Fitting a minibinder to the PqqA binding protein

The site on this target, the PqqA binding protein from Gammaproteobacteria, poses a problem of mixed chemistry. Its strands and loops present nonpolar side chains alongside charged groups and exposed backbone, so a partner must displace water from greasy patches without stranding the polar groups next to them. The structures and binding changes described here are a computational model's predictions, not laboratory observations.

Target sequence: MINQSVPPSLNAMFRLQWEQAQDCYVLLFPEGMVKLNGSAGEIMQLVDGINKVSDIINMLNKKFPDAGDLTDDVHEFLIAAYDKKWLYYE

Starting minibinder, 92 residues: NPPKPISLEELEKKLEELRKEIEKEYGVKVEYRIVKYKDEGGNITAYTFVVIIPDPNPEYLDIYHVYIYRVVDGKALLIDKWRAKYPKKYEQ

Predicted starting complex, target first:
């Protein structure tokens, strides 16, 4: 699922934490933790219940101008993250 | 005043103390889990301690108390803790 109108929020049970020793974001939840690759970390740090999906894409396209249009990549990630219950559209 | 690393023996006792403190806070015996994380070499790198209590508020299923300990040089260091309520709407 993806919702263009409602900003995504991190699952209420989860914490996003920067792991200094590994130079990456880690997603912490009650029964696990997941190390995020660089692109996943960049997207998830912008998931704040305020940024709409279009805002996230625009920010990432601006930050990474040489990567081309990131729309499909961000959509694919957000759909997968929703299926994993990492985020919700509230 | 910051948390100090503790031995793994001390961690076991600390987690038992935390469980009992939460049981006293809610007045019930609690469900809990201890999850160990290992690196590729089989070395334990973290522990997660999770306490789960049914939430009396009908909008939520459970109350979670979560403690994350990282293992550094054979000792456990508390790196995060939080309390959260699991919304029933997440099951829809």
């Amino acid at each position: 699922m993806i919702n263009q109108s409602v900003p995504p929020s991190l699952n209420a049970m989860f914490r996003l934490q920067w792991e200094q020793a590994q130079d990456c974001y880690v997603l912490l939840f009650p029964e696990g933790m997941v190390k995020l690759n660089g692109s996943a970390g960049e997207i998830m740090q912008l998931v704040d219940g305020i940024n709409k999906v279009s805002d996230i894409i625009n920010m990432l396209n601006k930050k990474f101008p040489d990567a081309g249009d990131l729309t499909d990549d961000v959509h694919e990630f957000l759909i997968a993250a929703y299926d994993k219950k990492w985020l919700y559209y509230e | 005043n910051p948390p100090k690393p503790i031995s793994l023996e001390e961690l076991e006792k600390k987690l038992e103390e935390l469980r009992k403190e939460i049981e006293k806070e809610y007045g019930v015996k609690v469900e809990y889990r201890i999850v160990k994380y290992k690196d590729e070499g089989g070395n334990i790198t973290a522990y997660t301690f999770v306490v789960i209590i049914p939430d009396p508020n009908p909008e939520y299923l459970d109350i979670y108390h979560v403690y994350i300990y990282r293992v550094v040089d054979g000792k456990a260091l508390l790196i995060d803790k939080w309390r959260a309520k699991y919304p029933k709407k997440y099951e829809q």

Each trial makes one mutation in the incumbent, the best design so far, and is judged against it. Target residues are always identified as such, and all others belong to the binder.

Trial 1. What happens when R33K exchanges one positive side chain for another on the binder's first strand?

Result: Predicted binding is essentially unchanged, and the starting design remains the incumbent. Arginine lies against target E31 and forms a salt bridge with it. Lysine keeps only the salt bridge, which suggests that the extra packing adds little.

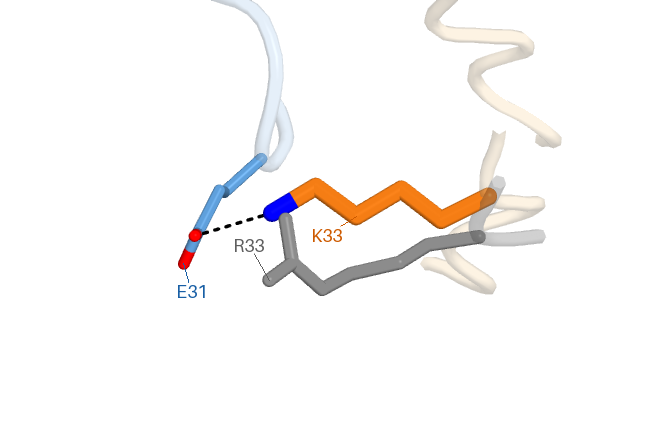
R33K beside target E31, with the old side chain in gray, the new one in orange and the target residue in blue. Only one of the repeated predictions is pictured each time, with dashes for its possible hydrogen bonds; the text follows the consensus of the predictions, so the two can differ.

Trial 2. How does D80P, on the fourth strand, affect the design?

Result: Computed binding goes down sharply. Aspartate pairs with the positive charge of target R15, whereas the proline variant cannot be placed reliably on the target. Proline removes both the charge and the backbone NH, so a lost salt bridge, a distorted strand or both could be responsible.

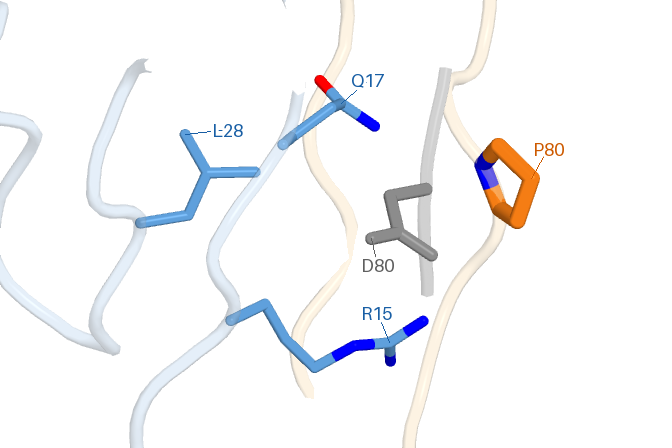
D80P laid onto the earlier design's pose, with target R15, Q17 and L28.

Trial 3. What follows when Y37E puts an acid in place of a ring on the first strand?

Result: The variant ranks far worse and has no dependable bound arrangement. Tyrosine covers target G32 and M33 and hydrogen bonds to the backbone of target E31 and G32. Glutamate probably offers too little nonpolar surface, while bringing a like charge near target E31.

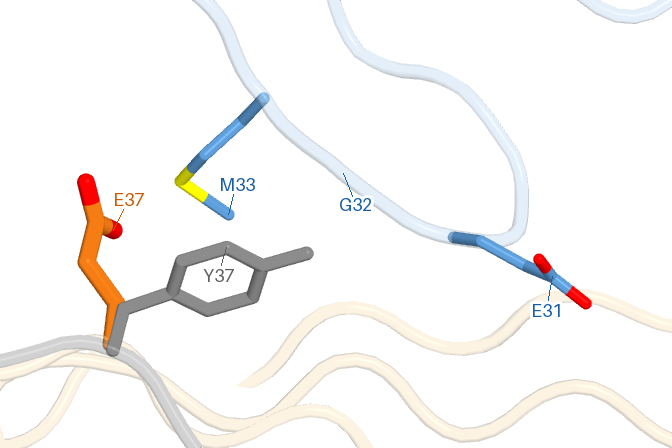
Y37E laid onto the earlier design's pose, with target E31, G32 and M33.

Trial 4. What is the effect of K85M, which removes a charge from the fourth strand?

Result: The mutation is predicted to impair binding severely, leaving the binder's position uncertain. Lysine only grazes target A12 and M13, so its direct contacts do not explain a loss this large.

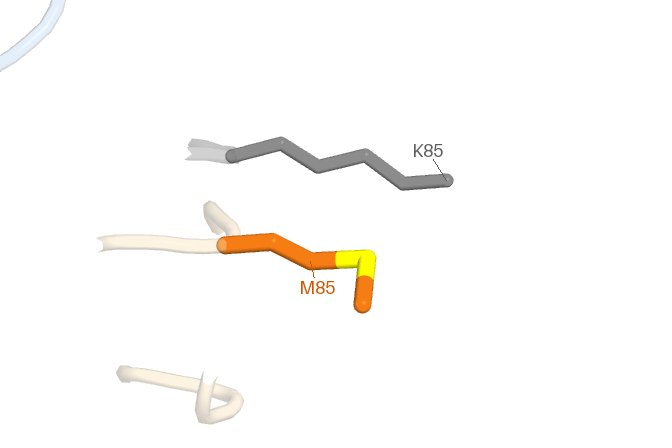
K85M, with no target residue close enough to be drawn.

Trial 5. How does the design fare with V35S, a small polar substitution on the first strand?

Result: Predicted binding is stronger, and S35 is carried forward in a new incumbent. Neither valine nor serine makes lasting contact with the target, so the contacts offer no explanation. An indirect effect on how the strand sits is possible.

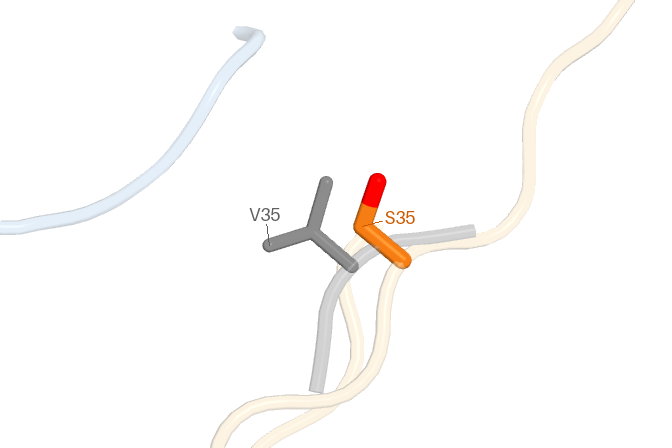
V35S, with no target residue near enough to show.

Trial 6. What does K85R, lysine to arginine on the fourth strand, do?

Result: Computed binding stays about level, and the incumbent keeps K85. Arginine skims target A12 and M13 as lysine does, while binder K89 gains packing against target E90. Since arginine is tolerated and methionine is not, positive charge, or at least polarity, may be what matters here.

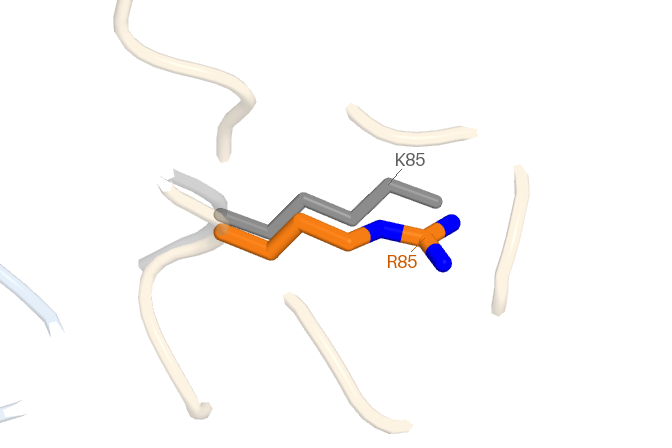
K85R, with no target residue within drawing distance.

Trial 7. What happens when V66A shortens a side chain on the third strand?

Result: Predicted binding is much weaker. Valine rests on target P30, but the alanine variant sits differently, with A66 meeting target M13 instead. Valine's branched bulk likely helps hold the binder in register over the nonpolar proline ring.

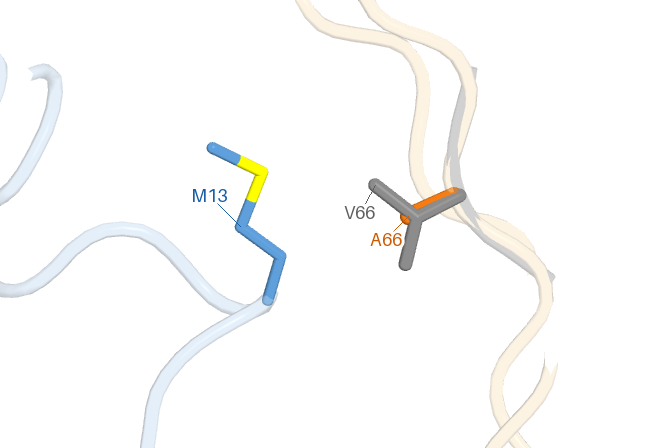
V66A with target M13, the old binder laid onto the new pose.

Trial 8. How does I79N, which puts a short amide on the fourth strand, compare?

Result: It ranks worse. I79 makes a backbone hydrogen bond to target Q17; with asparagine, the binder shifts and this position has no persistent target contact. Asparagine has the same backbone groups, so the cause may be its weaker preference for strand geometry.

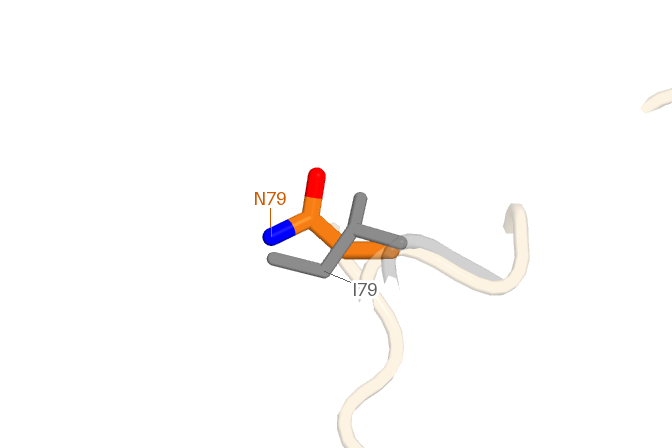
I79N, the old binder laid onto the new pose, with no target residue close enough to be drawn.

Trial 9. What comes of Y90F, which removes a hydroxyl from a loop near the binder's end?

Result: Predicted binding is greatly reduced, and no reliable complex emerges. Tyrosine nestles against target N11, A12 and Y88 and hydrogen bonds to the backbone of target A12. Phenylalanine retains the ring, so the hydroxyl's hydrogen bond is probably what secures this loop.

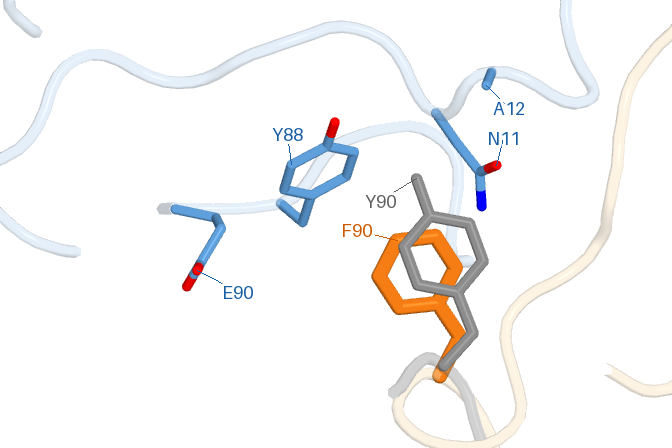
Y90F with target N11, A12, Y88 and E90.

Trial 10. What happens when Y37I places a branched aliphatic side chain on the first strand?

Result: Computed binding goes up, and I37 joins S35 in the incumbent. Isoleucine gives up tyrosine's hydrogen bonds to the backbone of target E31 and G32 but still lies against that glycine. Binder T48, meanwhile, gains a hydrogen bond to the backbone of target P30. Taken with Y37E, this suggests that position 37 chiefly needs nonpolar surface, which can approach closely because glycine has no side chain in the way.

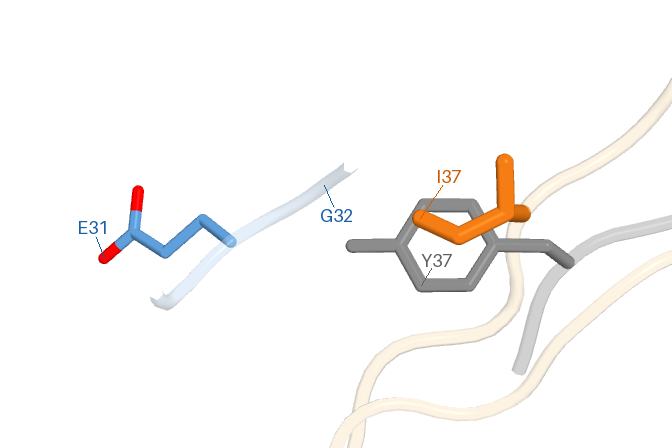
Y37I with target E31 and G32.

Trial 11. How does the design respond to Y86W, a larger ring on the fourth strand?

Result: It ranks far worse. Tyrosine leans on target M13, and tryptophan also reaches target N11 and Y88, with further packing appearing at T48, W82 and A84. However, Y64 loses target P30, P87 loses target A12, and W82 loses its hydrogen bond to the backbone of target M13. The larger ring seems to gain its contacts at the expense of more valuable ones.

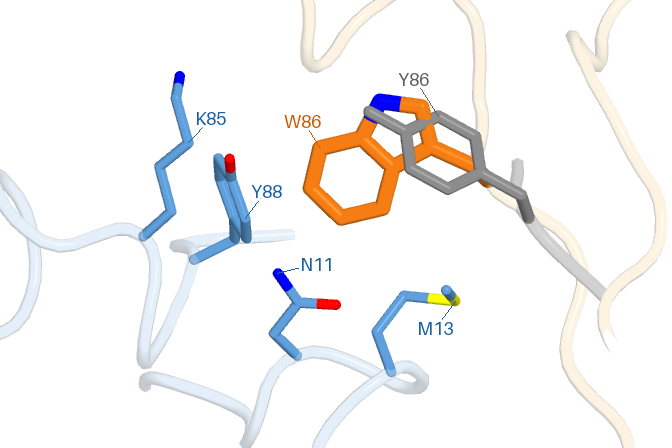
Y86W with target residues N11, M13, K85 and Y88.

Trial 12. What is the effect of R70Y on the third strand?

Result: Computed binding goes down steeply, and the variant's placement is unresolved. Arginine forms a salt bridge with target E19. Neutral, rigid tyrosine cannot reproduce that pairing, which is the likeliest reason for the loss.

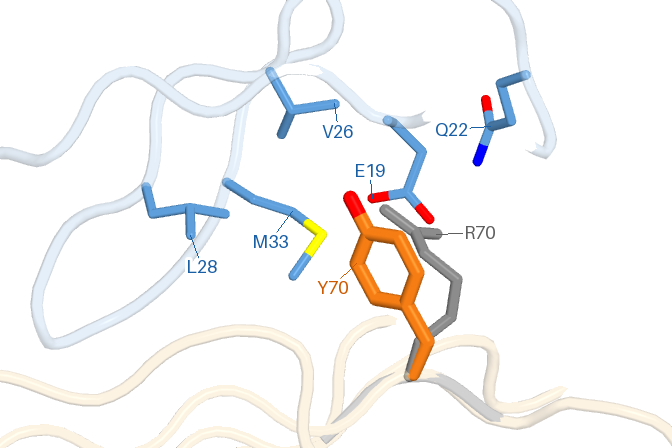
R70Y laid onto the earlier design's pose, with target E19, Q22, V26, L28 and M33.

Trial 13. What follows from Y64Q, a ring exchanged for an amide on the third strand?

Result: Predicted binding is far weaker, with no well-defined docking. Tyrosine spans target M13 and P30, and both methionine and proline associate readily with aromatic faces. Flexible, polar glutamine presumably gives them no comparable surface.

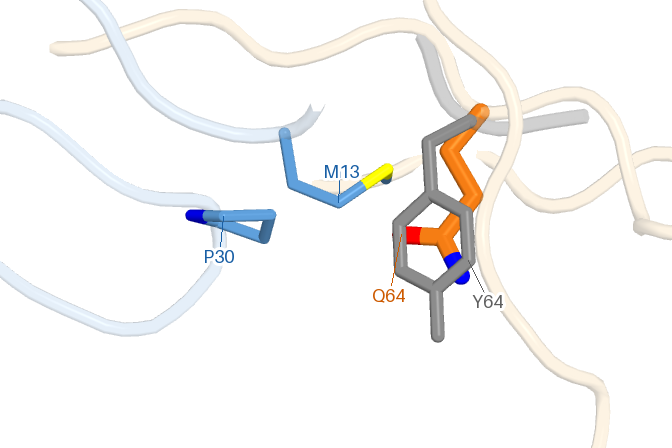
Y64Q laid onto the earlier design's pose, with target M13 and P30.

Trial 14. How does I68L, a swap between isomers on the third strand, turn out?

Result: It is predicted to impair binding greatly, and the binder cannot be positioned with any certainty. Isoleucine only brushes target F29 and M33, so these contacts do not account for the outcome. Branching next to the backbone, which leucine lacks, may support the strand or the binder's own packing.

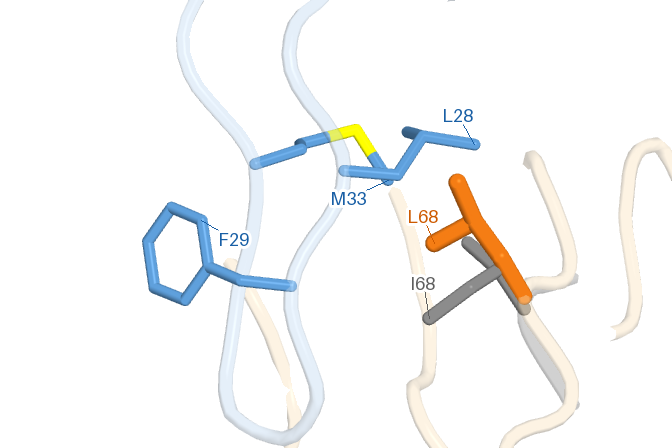
I68L laid onto the earlier design's pose, with target L28, F29 and M33.

Trial 15. What happens when I79Y brings a phenol ring to the fourth strand?

Result: The variant ranks about the same, so I79 stays. In place of the backbone hydrogen bond to target Q17, tyrosine lies across target Q17, E19 and L28 and hydrogen bonds to that glutamate. I37 also gains contact with target M33, and I68 with target L28 and M33. The cost of stripping water from polar groups may cancel these additions.

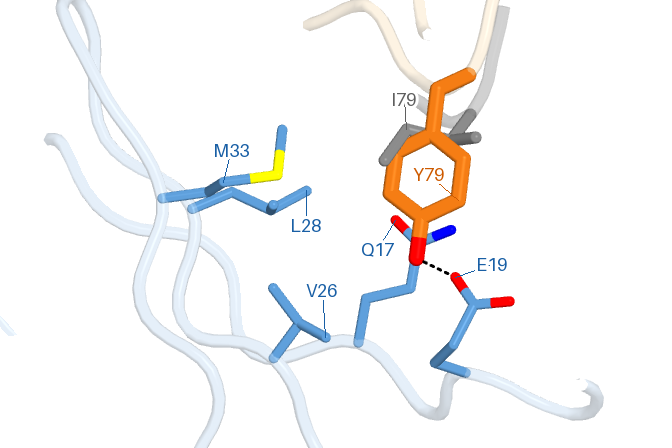
I79Y with target Q17, E19, V26, L28 and M33.

Trial 16. What does I79Q do at the same position?

Result: Predicted binding is about unchanged, and the incumbent stands. Where isoleucine offers a backbone hydrogen bond, glutamine hydrogen bonds to target Q17 and E19 and touches target L28, as I68 now does too. Its longer reach may explain why it is tolerated when asparagine is not, though asparagine's trial uses an earlier incumbent.

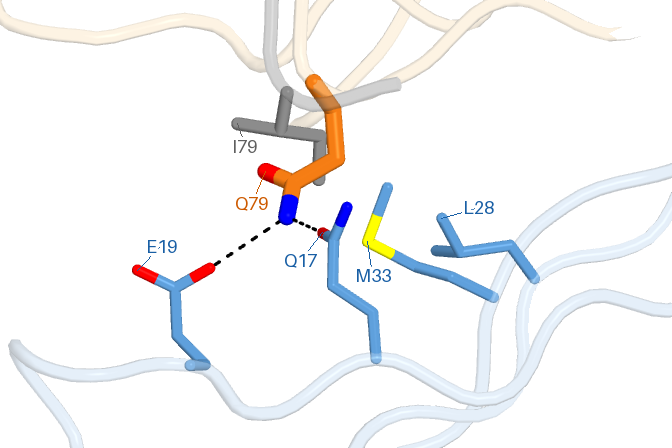
I79Q with target Q17, E19, L28 and M33.

Trial 17. How does I79F, with an unsubstituted ring, compare with the incumbent?

Result: Predicted binding is improved, and F79 is carried forward with S35 and I37. Phenylalanine exchanges the backbone hydrogen bond for packing across target Q17, E19 and L28. Elsewhere, I37 and R70 gain contact with target M33, and D80 gains a hydrogen bond to target Q17. Because tyrosine covers the same residues without a gain, the advantage plausibly lies in covering them without burying another polar group.

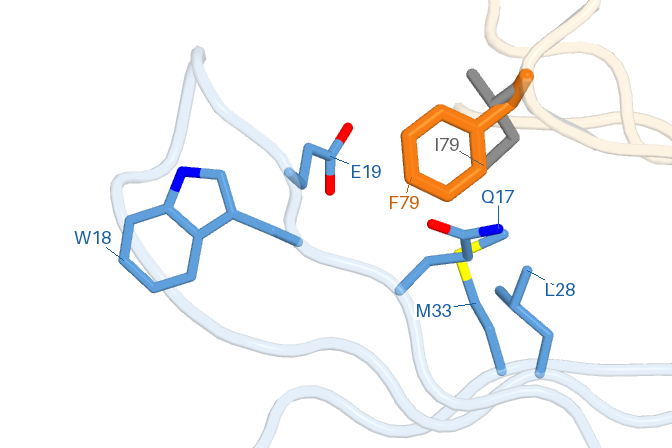
I79F with target Q17, W18, E19, L28 and M33.

Trial 18. What comes of Y64L, an aromatic to aliphatic change on the third strand?

Result: Computed binding goes far down. Leucine keeps tyrosine's contact with target P30 but loses target M13. Although F79 picks up target V26, W82 loses its hydrogen bond to the backbone of target M13, and packing lapses between D80 and target Q17 and between P87 and target A12. Together with Y64Q, this points to a need for a broad ring at position 64.

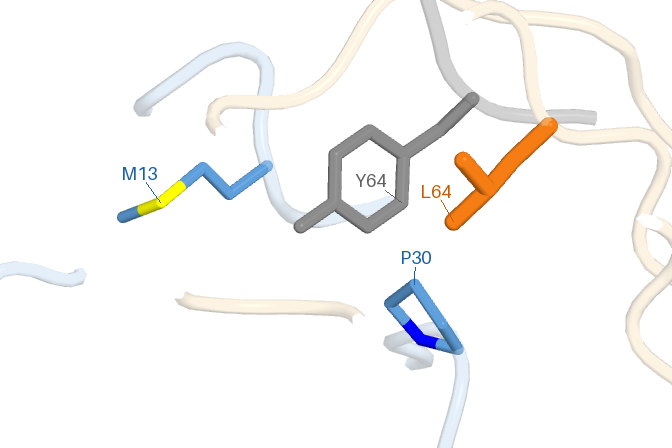
Y64L with target M13 and P30.

Trial 19. What happens when Y86N replaces a ring with a small amide on the fourth strand?

Result: Predicted binding is reduced. Asparagine still meets target M13, as tyrosine does, but D80 no longer lies against target Q17. Considering Y86W as well, tyrosine appears to offer enough surface for the methionine without unsettling its neighbours.

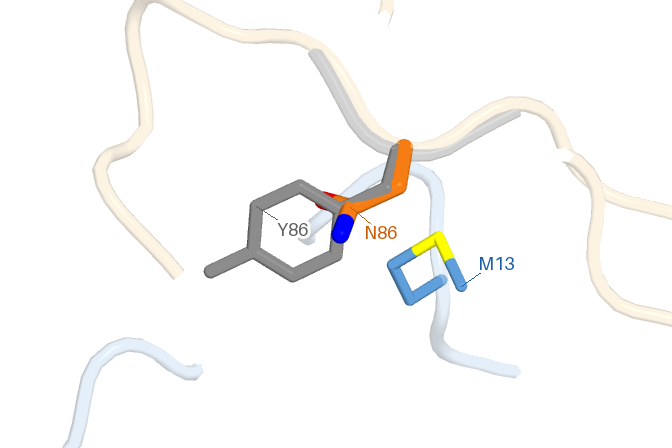
Y86N with target M13.

The best design overall carries V35S, Y37I and I79F. It ranks far better than the start, and its interface is predicted with confidence.

Final sequence: NPPKPISLEELEKKLEELRKEIEKEYGVKVEYRISKIKDEGGNITAYTFVVIIPDPNPEYLDIYHVYIYRVVDGKALLFDKWRAKYPKKYEQ

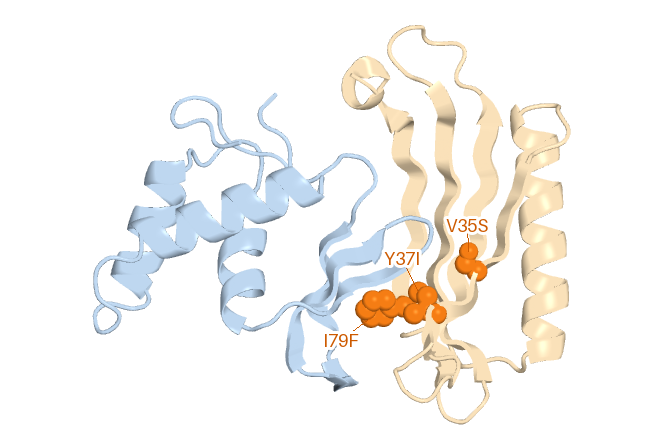
The whole final complex, with the target in pale blue, the binder in pale orange and the side chains that differ from the start as orange spheres.

The predictions favor a binder whose strands cover the target's nonpolar groups with closely fitted side chains. That means tyrosine at 64 across target M13 and P30, valine at 66 on the same proline, tyrosine at 86 on the methionine, isoleucine at 37 over target G32 and M33, and phenylalanine at 79 against target Q17, E19 and L28. W82 also lies against target R15, L28 and F29, though no trial tests it directly.

Around this packing, they favor complementary charges: D80 for target R15, R70 for target E19, and arginine or lysine at 33 for target E31. Hydrogen bonds to the target backbone come from T48, W82 and Y90, whose hydroxyl appears especially valuable. Positions with little direct contact count too, with serine preferred at 35, isoleucine at 68 and a positive residue at 85.

The predictions disfavor proline at 80, an acid at 37, asparagine at 79, smaller side chains at 64, 66 or 86, and tryptophan at 86. Added contacts alone do not ensure stronger predicted binding, particularly when they disturb those already in place.